Side-chain replacements in a minibinder against Cse2/CasB

This site on the type I-E CRISPR-associated protein Cse2/CasB poses a problem of mixed chemistry. A leucine and a valine lie on a helical surface among several arginines, so a binder meets hydrocarbon and positive charge side by side.

Target sequence: MSNTHSPAEICKLWWGTCIAAETGGARQARAELRRAASVTDALGVSATHELNRRLVSAGFDLRKRWDGPDRLALIAVSLSHLTEDLGPSAAQRFGAGDPKALSGLRFNVLIRAKEPRQLMRPLARALRVTKGAANVRRLAADLYWWNDKTRTNWCFDYHGSTDAKPTPEETNA

Starting 70-residue minibinder: MSDYTRRAIRIIAYYEAGDDDAFVDNFFALKEDAGLTDDQQDELLDIIEDSVDAGEVDLEALEDFFRRAQ

This is the structural model for those sequences.
Amino acid sequence: MSNTHSPAEICKLWWGTCIAAETGGARQARAELRRAASVTDALGVSATHELNRRLVSAGFDLRKRWDGPDRLALIAVSLSHLTEDLGPSAAQRFGAGDPKALSGLRFNVLIRAKEPRQLMRPLARALRVTKGAANVRRLAADLYWWNDKTRTNWCFDYHGSTDAKPTPEETNA
Amino acid sequence: MSDYTRRAIRIIAYYEAGDDDAFVDNFFALKEDAGLTDDQQDELLDIIEDSVDAGEVDLEALEDFFRRAQ
Repeated sequence: MSNTHSPAEICKLWWGTCIAAETGGARQARAELRRAASVTDALGVSATHELNRRLVSAGFDLRKRWDGPDRLALIAVSLSHLTEDLGPSAAQRFGAGDPKALSGLRFNVLIRAKEPRQLMRPLARALRVTKGAANVRRLAADLYWWNDKTRTNWCFDYHGSTDAKPTPEETNA
Repeated sequence: MSDYTRRAIRIIAYYEAGDDDAFVDNFFALKEDAGLTDDQQDELLDIIEDSVDAGEVDLEALEDFFRRAQ
């Protein structure tokens, strides 16, 4: 079996075709995912199941994990808030600026959320500060492997983002 | 003052004391115990954040929130 893509790259490719594309289907998928108030809402969206199908086809069946459906929903909803792929990570974007784009209070909620369903809505809210632009592959990877190491890395990105650039739309210089 | 309001005040105190684990753990526990929807959780976090930024607990906002949420 030949699989040359990581789960994160599969998520990024899905995002490109199903979320960020300038198609009626992608616009509908974004709208449905962005207004999902629960994991159940997100799992009712066809684009979520297309992501699942692609992951399963590559050997990454999230349904075999105890929190797999929740994690699938978390990834789909979170990526639906991005329409532009940048170099800086979401956590770097959260820490950008003085004062920081995302408050320390809100950031603490994110990095201390242990379960995907605890993270989904606070993260969706936090992603507003990115104005739809962050590193898509990194976000997908971080959510696919949301663990203590990932949370530690987010802390370094958030607190150490002294030179992270603003979104391309904000800087259009 | 409702019990949920007292817990929210304690959550703010944990944050201001720098006890981030107690802050977040008790915030999510309150969400579960009060049966808050995800939208209500986000509204509560707004009230908490506004209270922290103001340096003063917004008791009226908390009492009104929990009255509406129950």

All structures and binding outcomes here come from computed models of the complex, not from measurement.

At the start, binder Y15 on helix 1 and F23, V24 and F28 on helix 2 cover the patch formed by target L105 and V109. Acidic residues on helices 2 and 3 face target R106, R112, R121 and R125. Residues numbered above 100 always belong to the target, and replacements are always in the binder. Each round modifies the incumbent, the best design so far.

Round 1. Assuming the binder acquires D20M+F23M+V24A, the complex is predicted to be more stable. On helix 2, M20 gives up the aspartate's hydrogen bond to N108 and salt bridge to R112 but still lies against both. M23 keeps L105 and V109 and adds N108, while A24 leaves V109, which binder F27 now reaches. Flexible nonpolar side chains may fit this surface better, though no replacement is tested alone. This variant becomes the incumbent.

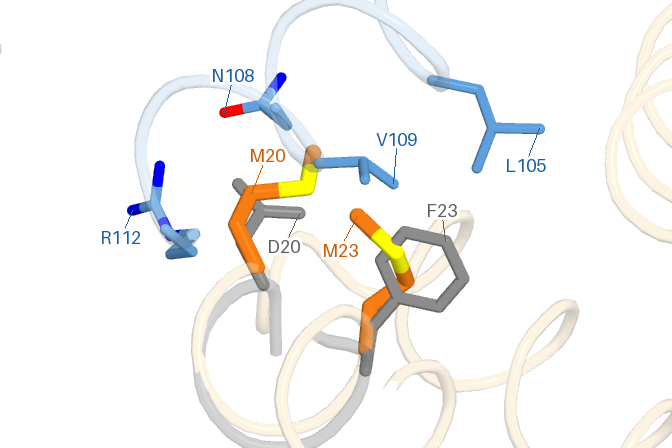
F23M and D20M beside target L105, N108, V109 and R112, with old side chains gray, new ones orange and target residues blue. Here and below, any dashes link polar atoms that lie close in one sampled model; a bond that most other predictions lack is treated as absent in the text.

Round 2. Once M23Y+D42N is made, the binder is expected to grip the target far more loosely than the incumbent does. Y23 keeps the methionine's partners and adds a hydrogen bond to the L105 backbone. On helix 3, N42 trades the salt bridge to R121 for a hydrogen bond to its backbone and loses R106 and R125. Lost charge or the tyrosine's polar bulk could outweigh the new bonds.

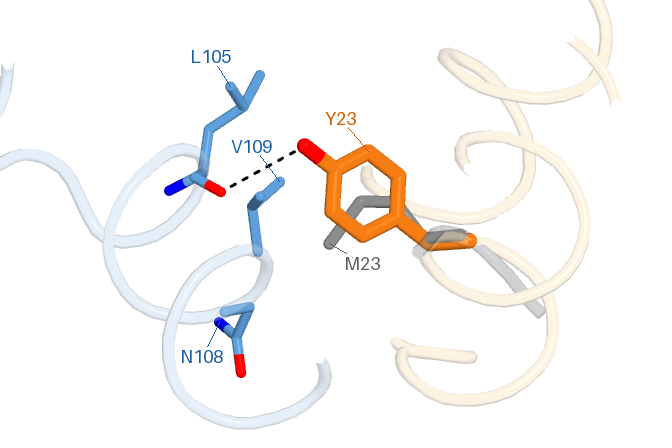
M23Y with target L105, N108 and V109.

Round 3. The M23A+A24D+D46E variant is modelled as a strongly affinity-reducing change. It yields no reliable pose, so its contacts are unknown. In the incumbent, M23 covers L105, N108 and V109, A24 touches R112, and D46 pairs with R106 and R125. Removing most of the methionine while placing a carboxylate next door plausibly spoils the nonpolar face, although the longer acid at 46 may also contribute.

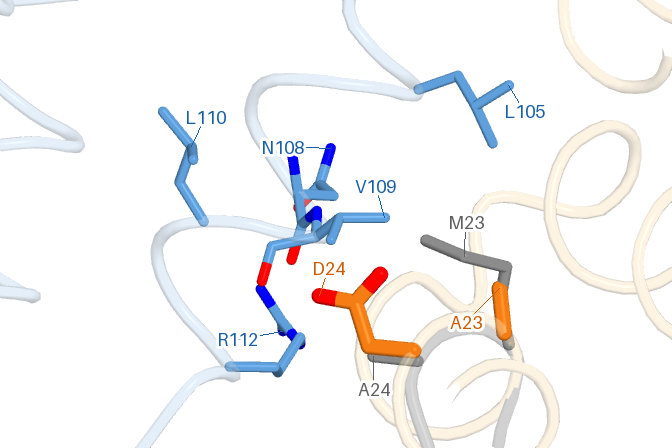
A24D and M23A laid onto the earlier design's pose, near target L105, N108, V109 and R112.

Round 4. M20S+Q41I likely disfavors complex formation, by a large predicted margin. The variant cannot be placed on the target with confidence. Serine offers little of the surface that M20 lays against N108 and R112, and isoleucine replaces a helix 3 glutamine that only grazes R121 and P122. Position 20 has more contact to lose, but the two effects cannot be separated.

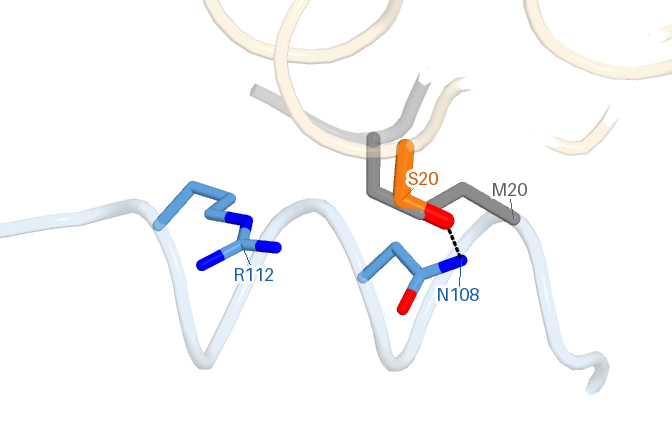
M20S with target N108 and R112.

Round 5. With M20V+D21G+L45E in the binder, the computed complex is less stable. V20 retains N108 but not R112, and G21 forfeits the salt bridge to that arginine. E45, replacing a leucine that rests on R106, forms a salt bridge there and touches L105, while binder M23 slips off L105. The new ion pair apparently does not repay these losses, and glycine may also weaken helix 2.

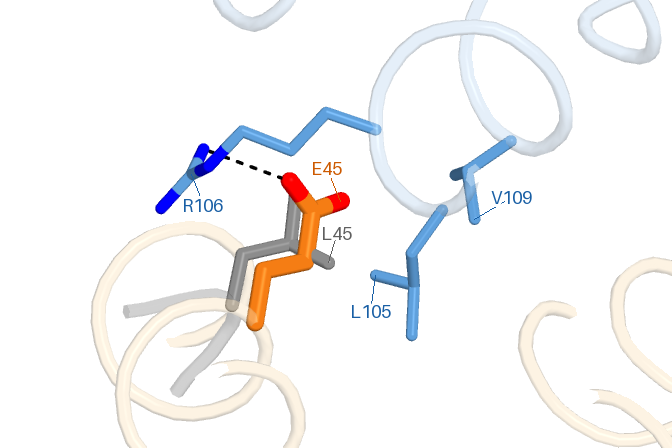
L45E with target L105, R106 and V109.

Round 6. After Y15G+F28T, the predicted grip on the target is much looser than the incumbent's. No dependable binding arrangement emerges. Y15 normally covers G104 and L105 and hydrogen bonds to the L105 backbone, while F28 sits against V109, A113 and Q118. Removing both rings probably strips packing from opposite ends of the nonpolar patch.

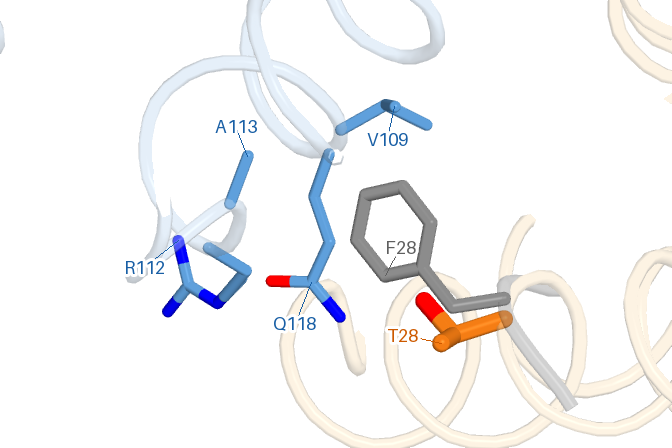
F28T superimposed on the earlier design's pose, with target V109, R112, A113 and Q118.

Round 7. F28W+I48K+E49N is computed to reduce affinity sharply. The pose is too uncertain to read, leaving only the old contacts as a guide. Tryptophan enlarges the ring beside V109 and A113, lysine puts charge where I48 meets L105, and asparagine removes the charge that pairs E49 with R106. The shift toward positive charge seems ill suited to an arginine-rich site.

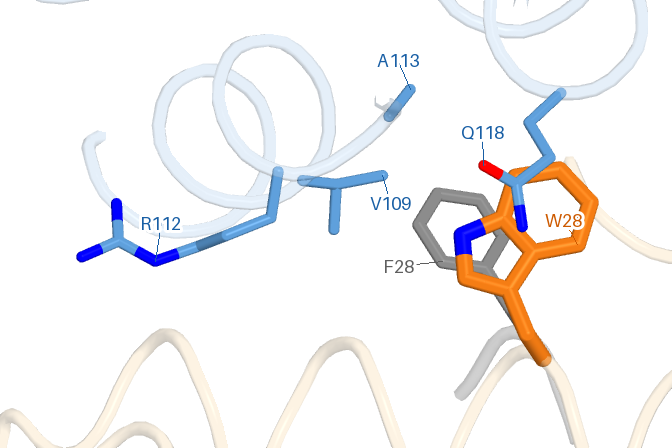
F28W overlaid on the earlier design's pose, with target V109, R112, A113 and Q118.

Round 8. E49M is predicted to disfavor complex formation strongly. On helix 3, E49 hydrogen bonds to S103, lies along L105 and forms a salt bridge with R106. Methionine still touches S103 and L105 but loses the polar interactions. This lone replacement suggests that the carboxylate matters here, and a new salt bridge from binder D42 to R106 does not compensate.

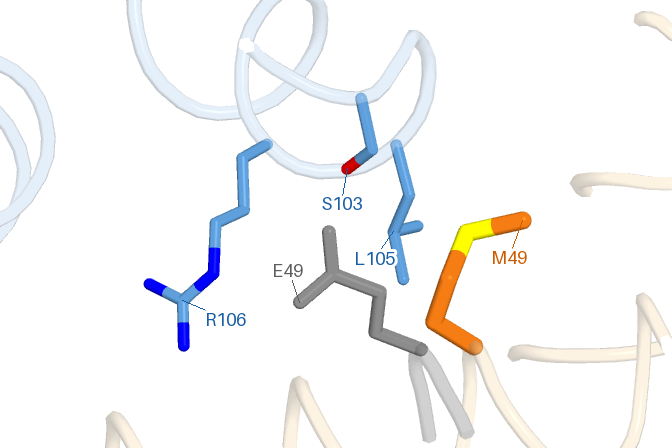
E49M with target S103, L105 and R106.

Round 9. If the binder takes on D53N, the modelled complex is more stable. Neither aspartate nor asparagine at this helix 3 position makes a persistent contact with the target, so the contacts do not explain the gain. Relief of repulsion within an acidic helix is one untested possibility. D53N is carried forward in the new incumbent.

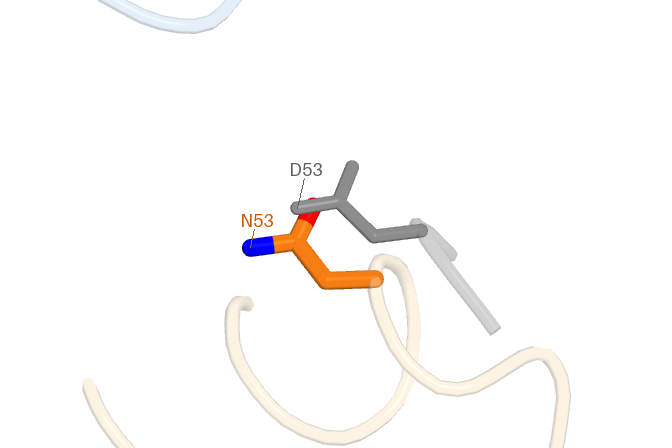
D53N, with no target residue near enough to be drawn.

Round 10. Once M23A+E49D is made, the binder is predicted to hold the target far more loosely. A23 only brushes L105 and no longer reaches N108 or V109. D49 preserves the hydrogen bond to S103 and salt bridge to R106 but loses the glutamate's packing against L105 and R106. Binder Y15 also loses its hydrogen bond. Both shortened side chains uncover L105, which may be why retaining the charge is insufficient.

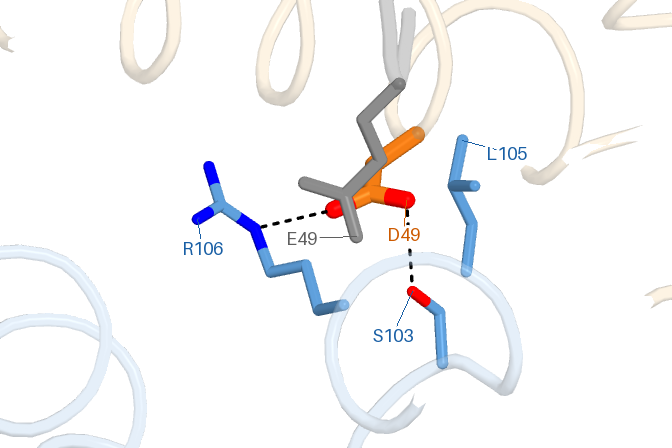
E49D with target S103, L105 and R106.

Round 11. In the model, A24H+D25M+F27I is a strongly affinity-reducing change. H24 adds V109 to the alanine's contact with R112, but I27 scarcely reaches V109, where the phenylalanine rested. Position 25 has no lasting contact before or after. The unchanged binder F28 loses V109 and A113, suggesting that these helix 2 replacements together disturb the seating of a neighboring ring.

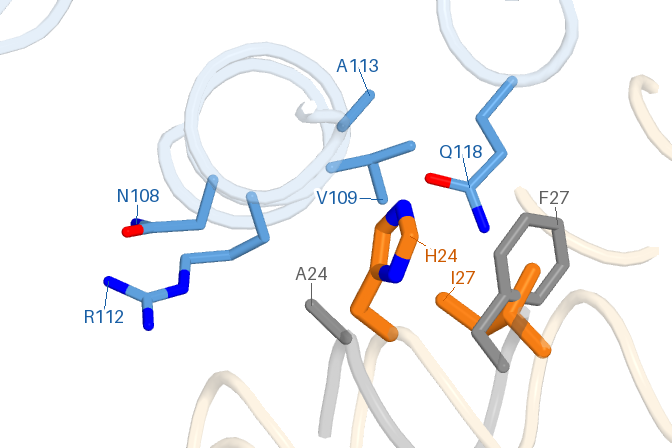
A24H and F27I with target N108, V109, R112, A113 and Q118.

Round 12. M23Y+D39E likely works against complex formation, and the predicted loss is large. Y23 again adds a hydrogen bond to the L105 backbone, while E39 on helix 3 loses the aspartate's salt bridge to R121. Binder V52 gains contact with L105 as I48 loses it. As in round 2, tyrosine arrives together with a broken ion pair to R121, so either could be responsible.

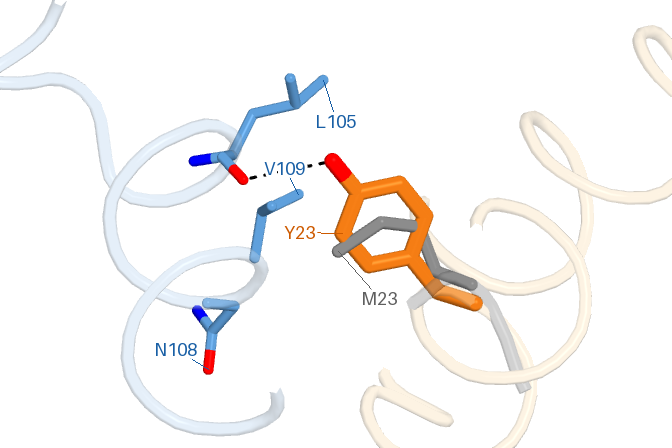
M23Y beside target L105, N108 and V109.

Round 13. Assuming the binder acquires F28E, the complex is expected to be far less stable. Glutamate keeps contact with Q118 but abandons V109 and A113, the nonpolar partners of the ring. Despite the site's many arginines, this particular spot appears to call for hydrophobic surface rather than another acid.

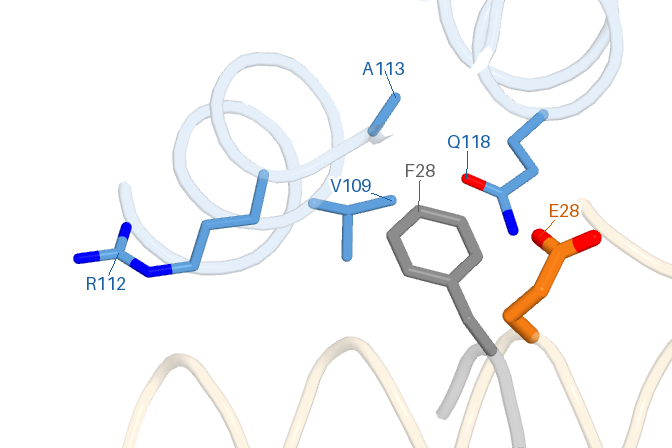
F28E with target V109, R112, A113 and Q118.

Round 14. With F28R+D38E+E49V in place, the computed grip is much looser than the incumbent's. There is no trustworthy pose to inspect. Arginine replaces the ring against V109 and A113, glutamate lengthens the side chain beside target A37 and R121, and valine cannot pair with R106. The result is consistent with the separate losses of E49 and F28 in rounds 8 and 13, and says little about D38E.

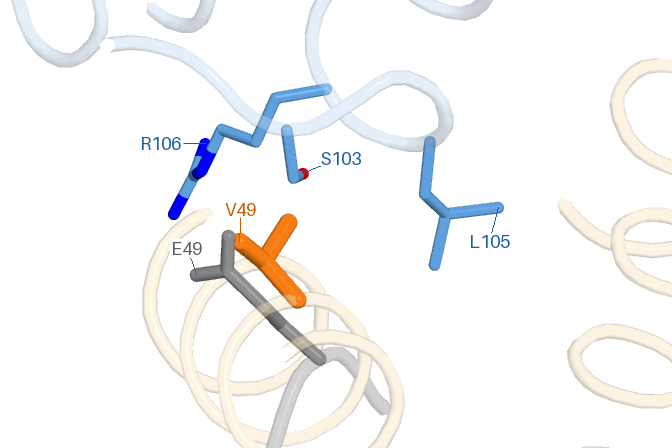
E49V with target S103, L105 and R106.

Round 15. M23V is predicted to lower affinity greatly. Where methionine lies across L105, N108 and V109, valine only skims L105 and V109, and binder Y15 loses touch with G104. Hydrophobicity alone therefore seems inadequate at position 23. A short, beta-branched side chain probably lacks the reach, and it is also less comfortable in a helix.

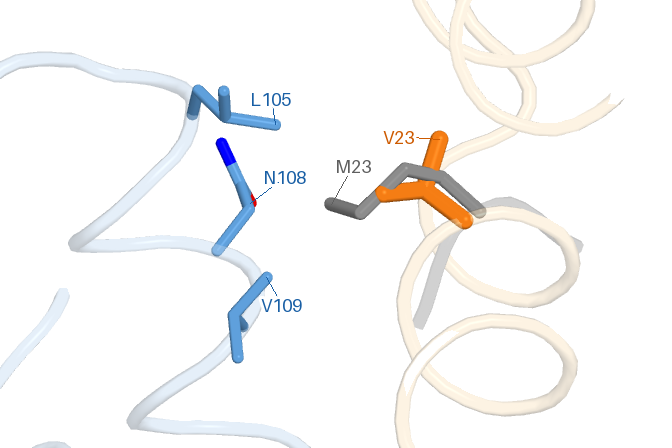
M23V with target L105, N108 and V109.

Round 16. Y15V likely disfavors complex formation, according to the model. Valine makes only glancing contact with L105, losing both the ring's cover over G104 and the hydrogen bond to the L105 backbone. Binder D42 shifts its ion pairing from R121 to R106 and R125. A glycine leaves the target backbone accessible, which may suit a flat ring bearing a hydroxyl.

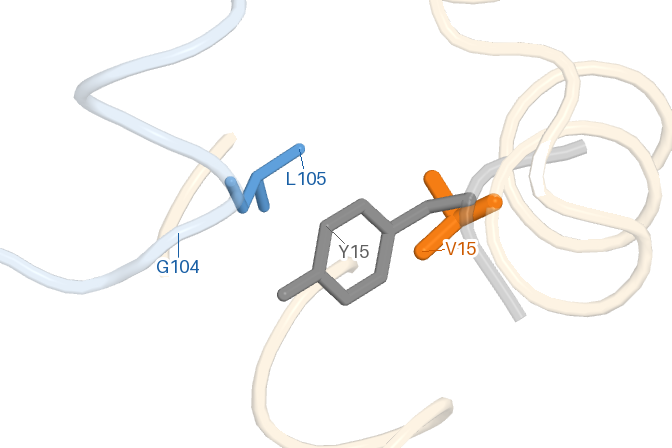
Y15V with target G104 and L105.

Round 17. If the binder gains D38Y+E49K, the predicted complex is far less stable. Y38 keeps target A37 and R121 and extends to target S38 and M120. K49 touches only S103, without the former hydrogen bond or the salt bridge to R106, and binder M23 and L45 both leave L105. Charge reversal beside R106 is the likelier cause, given round 8, though Y38 is not tested separately.

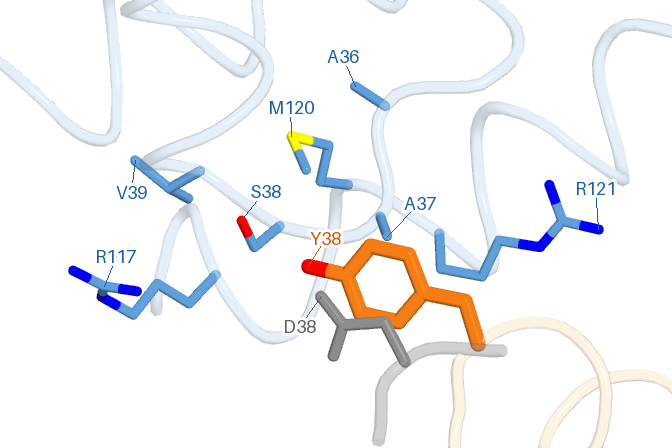
D38Y with target A37, S38, M120 and R121.

Round 18. Once M20Y+D21E is made, the binder is predicted to grip the target more tightly than the incumbent does. Y20 rests against N108 and R112 as methionine did, while E21 loses the salt bridge and only grazes R112. A broad ring may lie better against the planar amide and guanidinium groups, but the contacts show no clear gain and neither replacement is isolated. Both are carried forward.

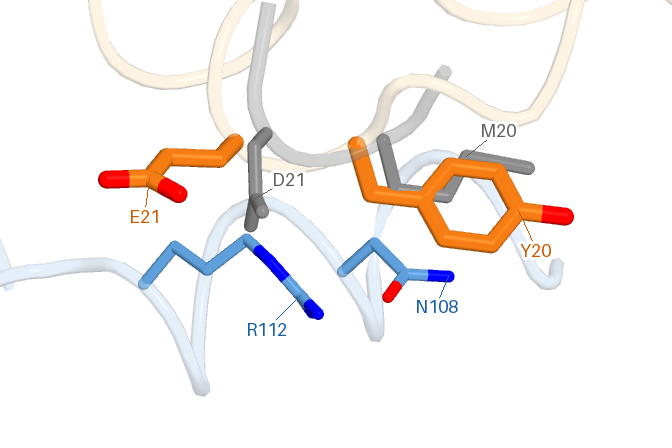
M20Y and D21E with target N108 and R112.

The best design overall is the round 18 variant, which carries D20Y+D21E+F23M+V24A+D53N relative to the start. It is predicted to bind far better than the starting design, with a confidently modelled interface.

Final sequence: MSDYTRRAIRIIAYYEAGDYEAMADNFFALKEDAGLTDDQQDELLDIIEDSVNAGEVDLEALEDFFRRAQ

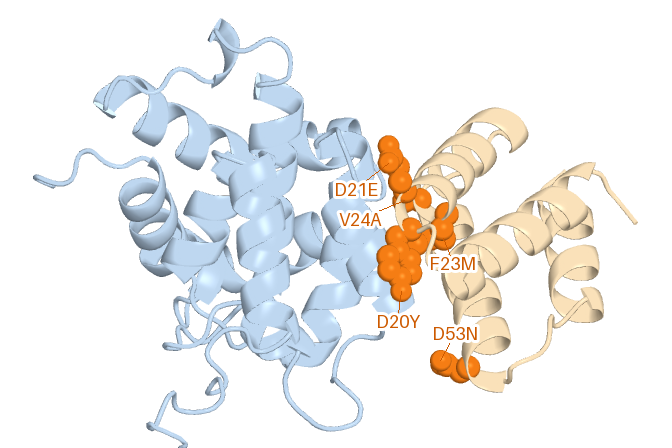
The whole final complex, with the target pale blue, the binder pale orange and side chains that differ from the start as orange spheres.

The predictions favor a binder that covers target L105 and V109 with nonpolar side chains and meets the neighboring arginines with acids. Single replacements give the clearest support to binder Y15 against the G104 and L105 region, a long, flexible M23 across L105, N108 and V109, a hydrophobic F28 against V109 and A113, and E49 reaching S103 and R106. Binder F27, L45 and I48 extend the nonpolar face, while D39, D42 and D46 pair with arginines, although none of these is tested alone.

At the edge facing N108 and R112, the favored designs have a large uncharged residue at 20 and alanine at 24, each introduced alongside other replacements. Asparagine is preferred to aspartate at 53 for reasons the contacts leave open. The predictions argue against shortening positions 15 or 23, placing charge at 28, and removing or reversing the charge at 49, even when new contacts appear elsewhere.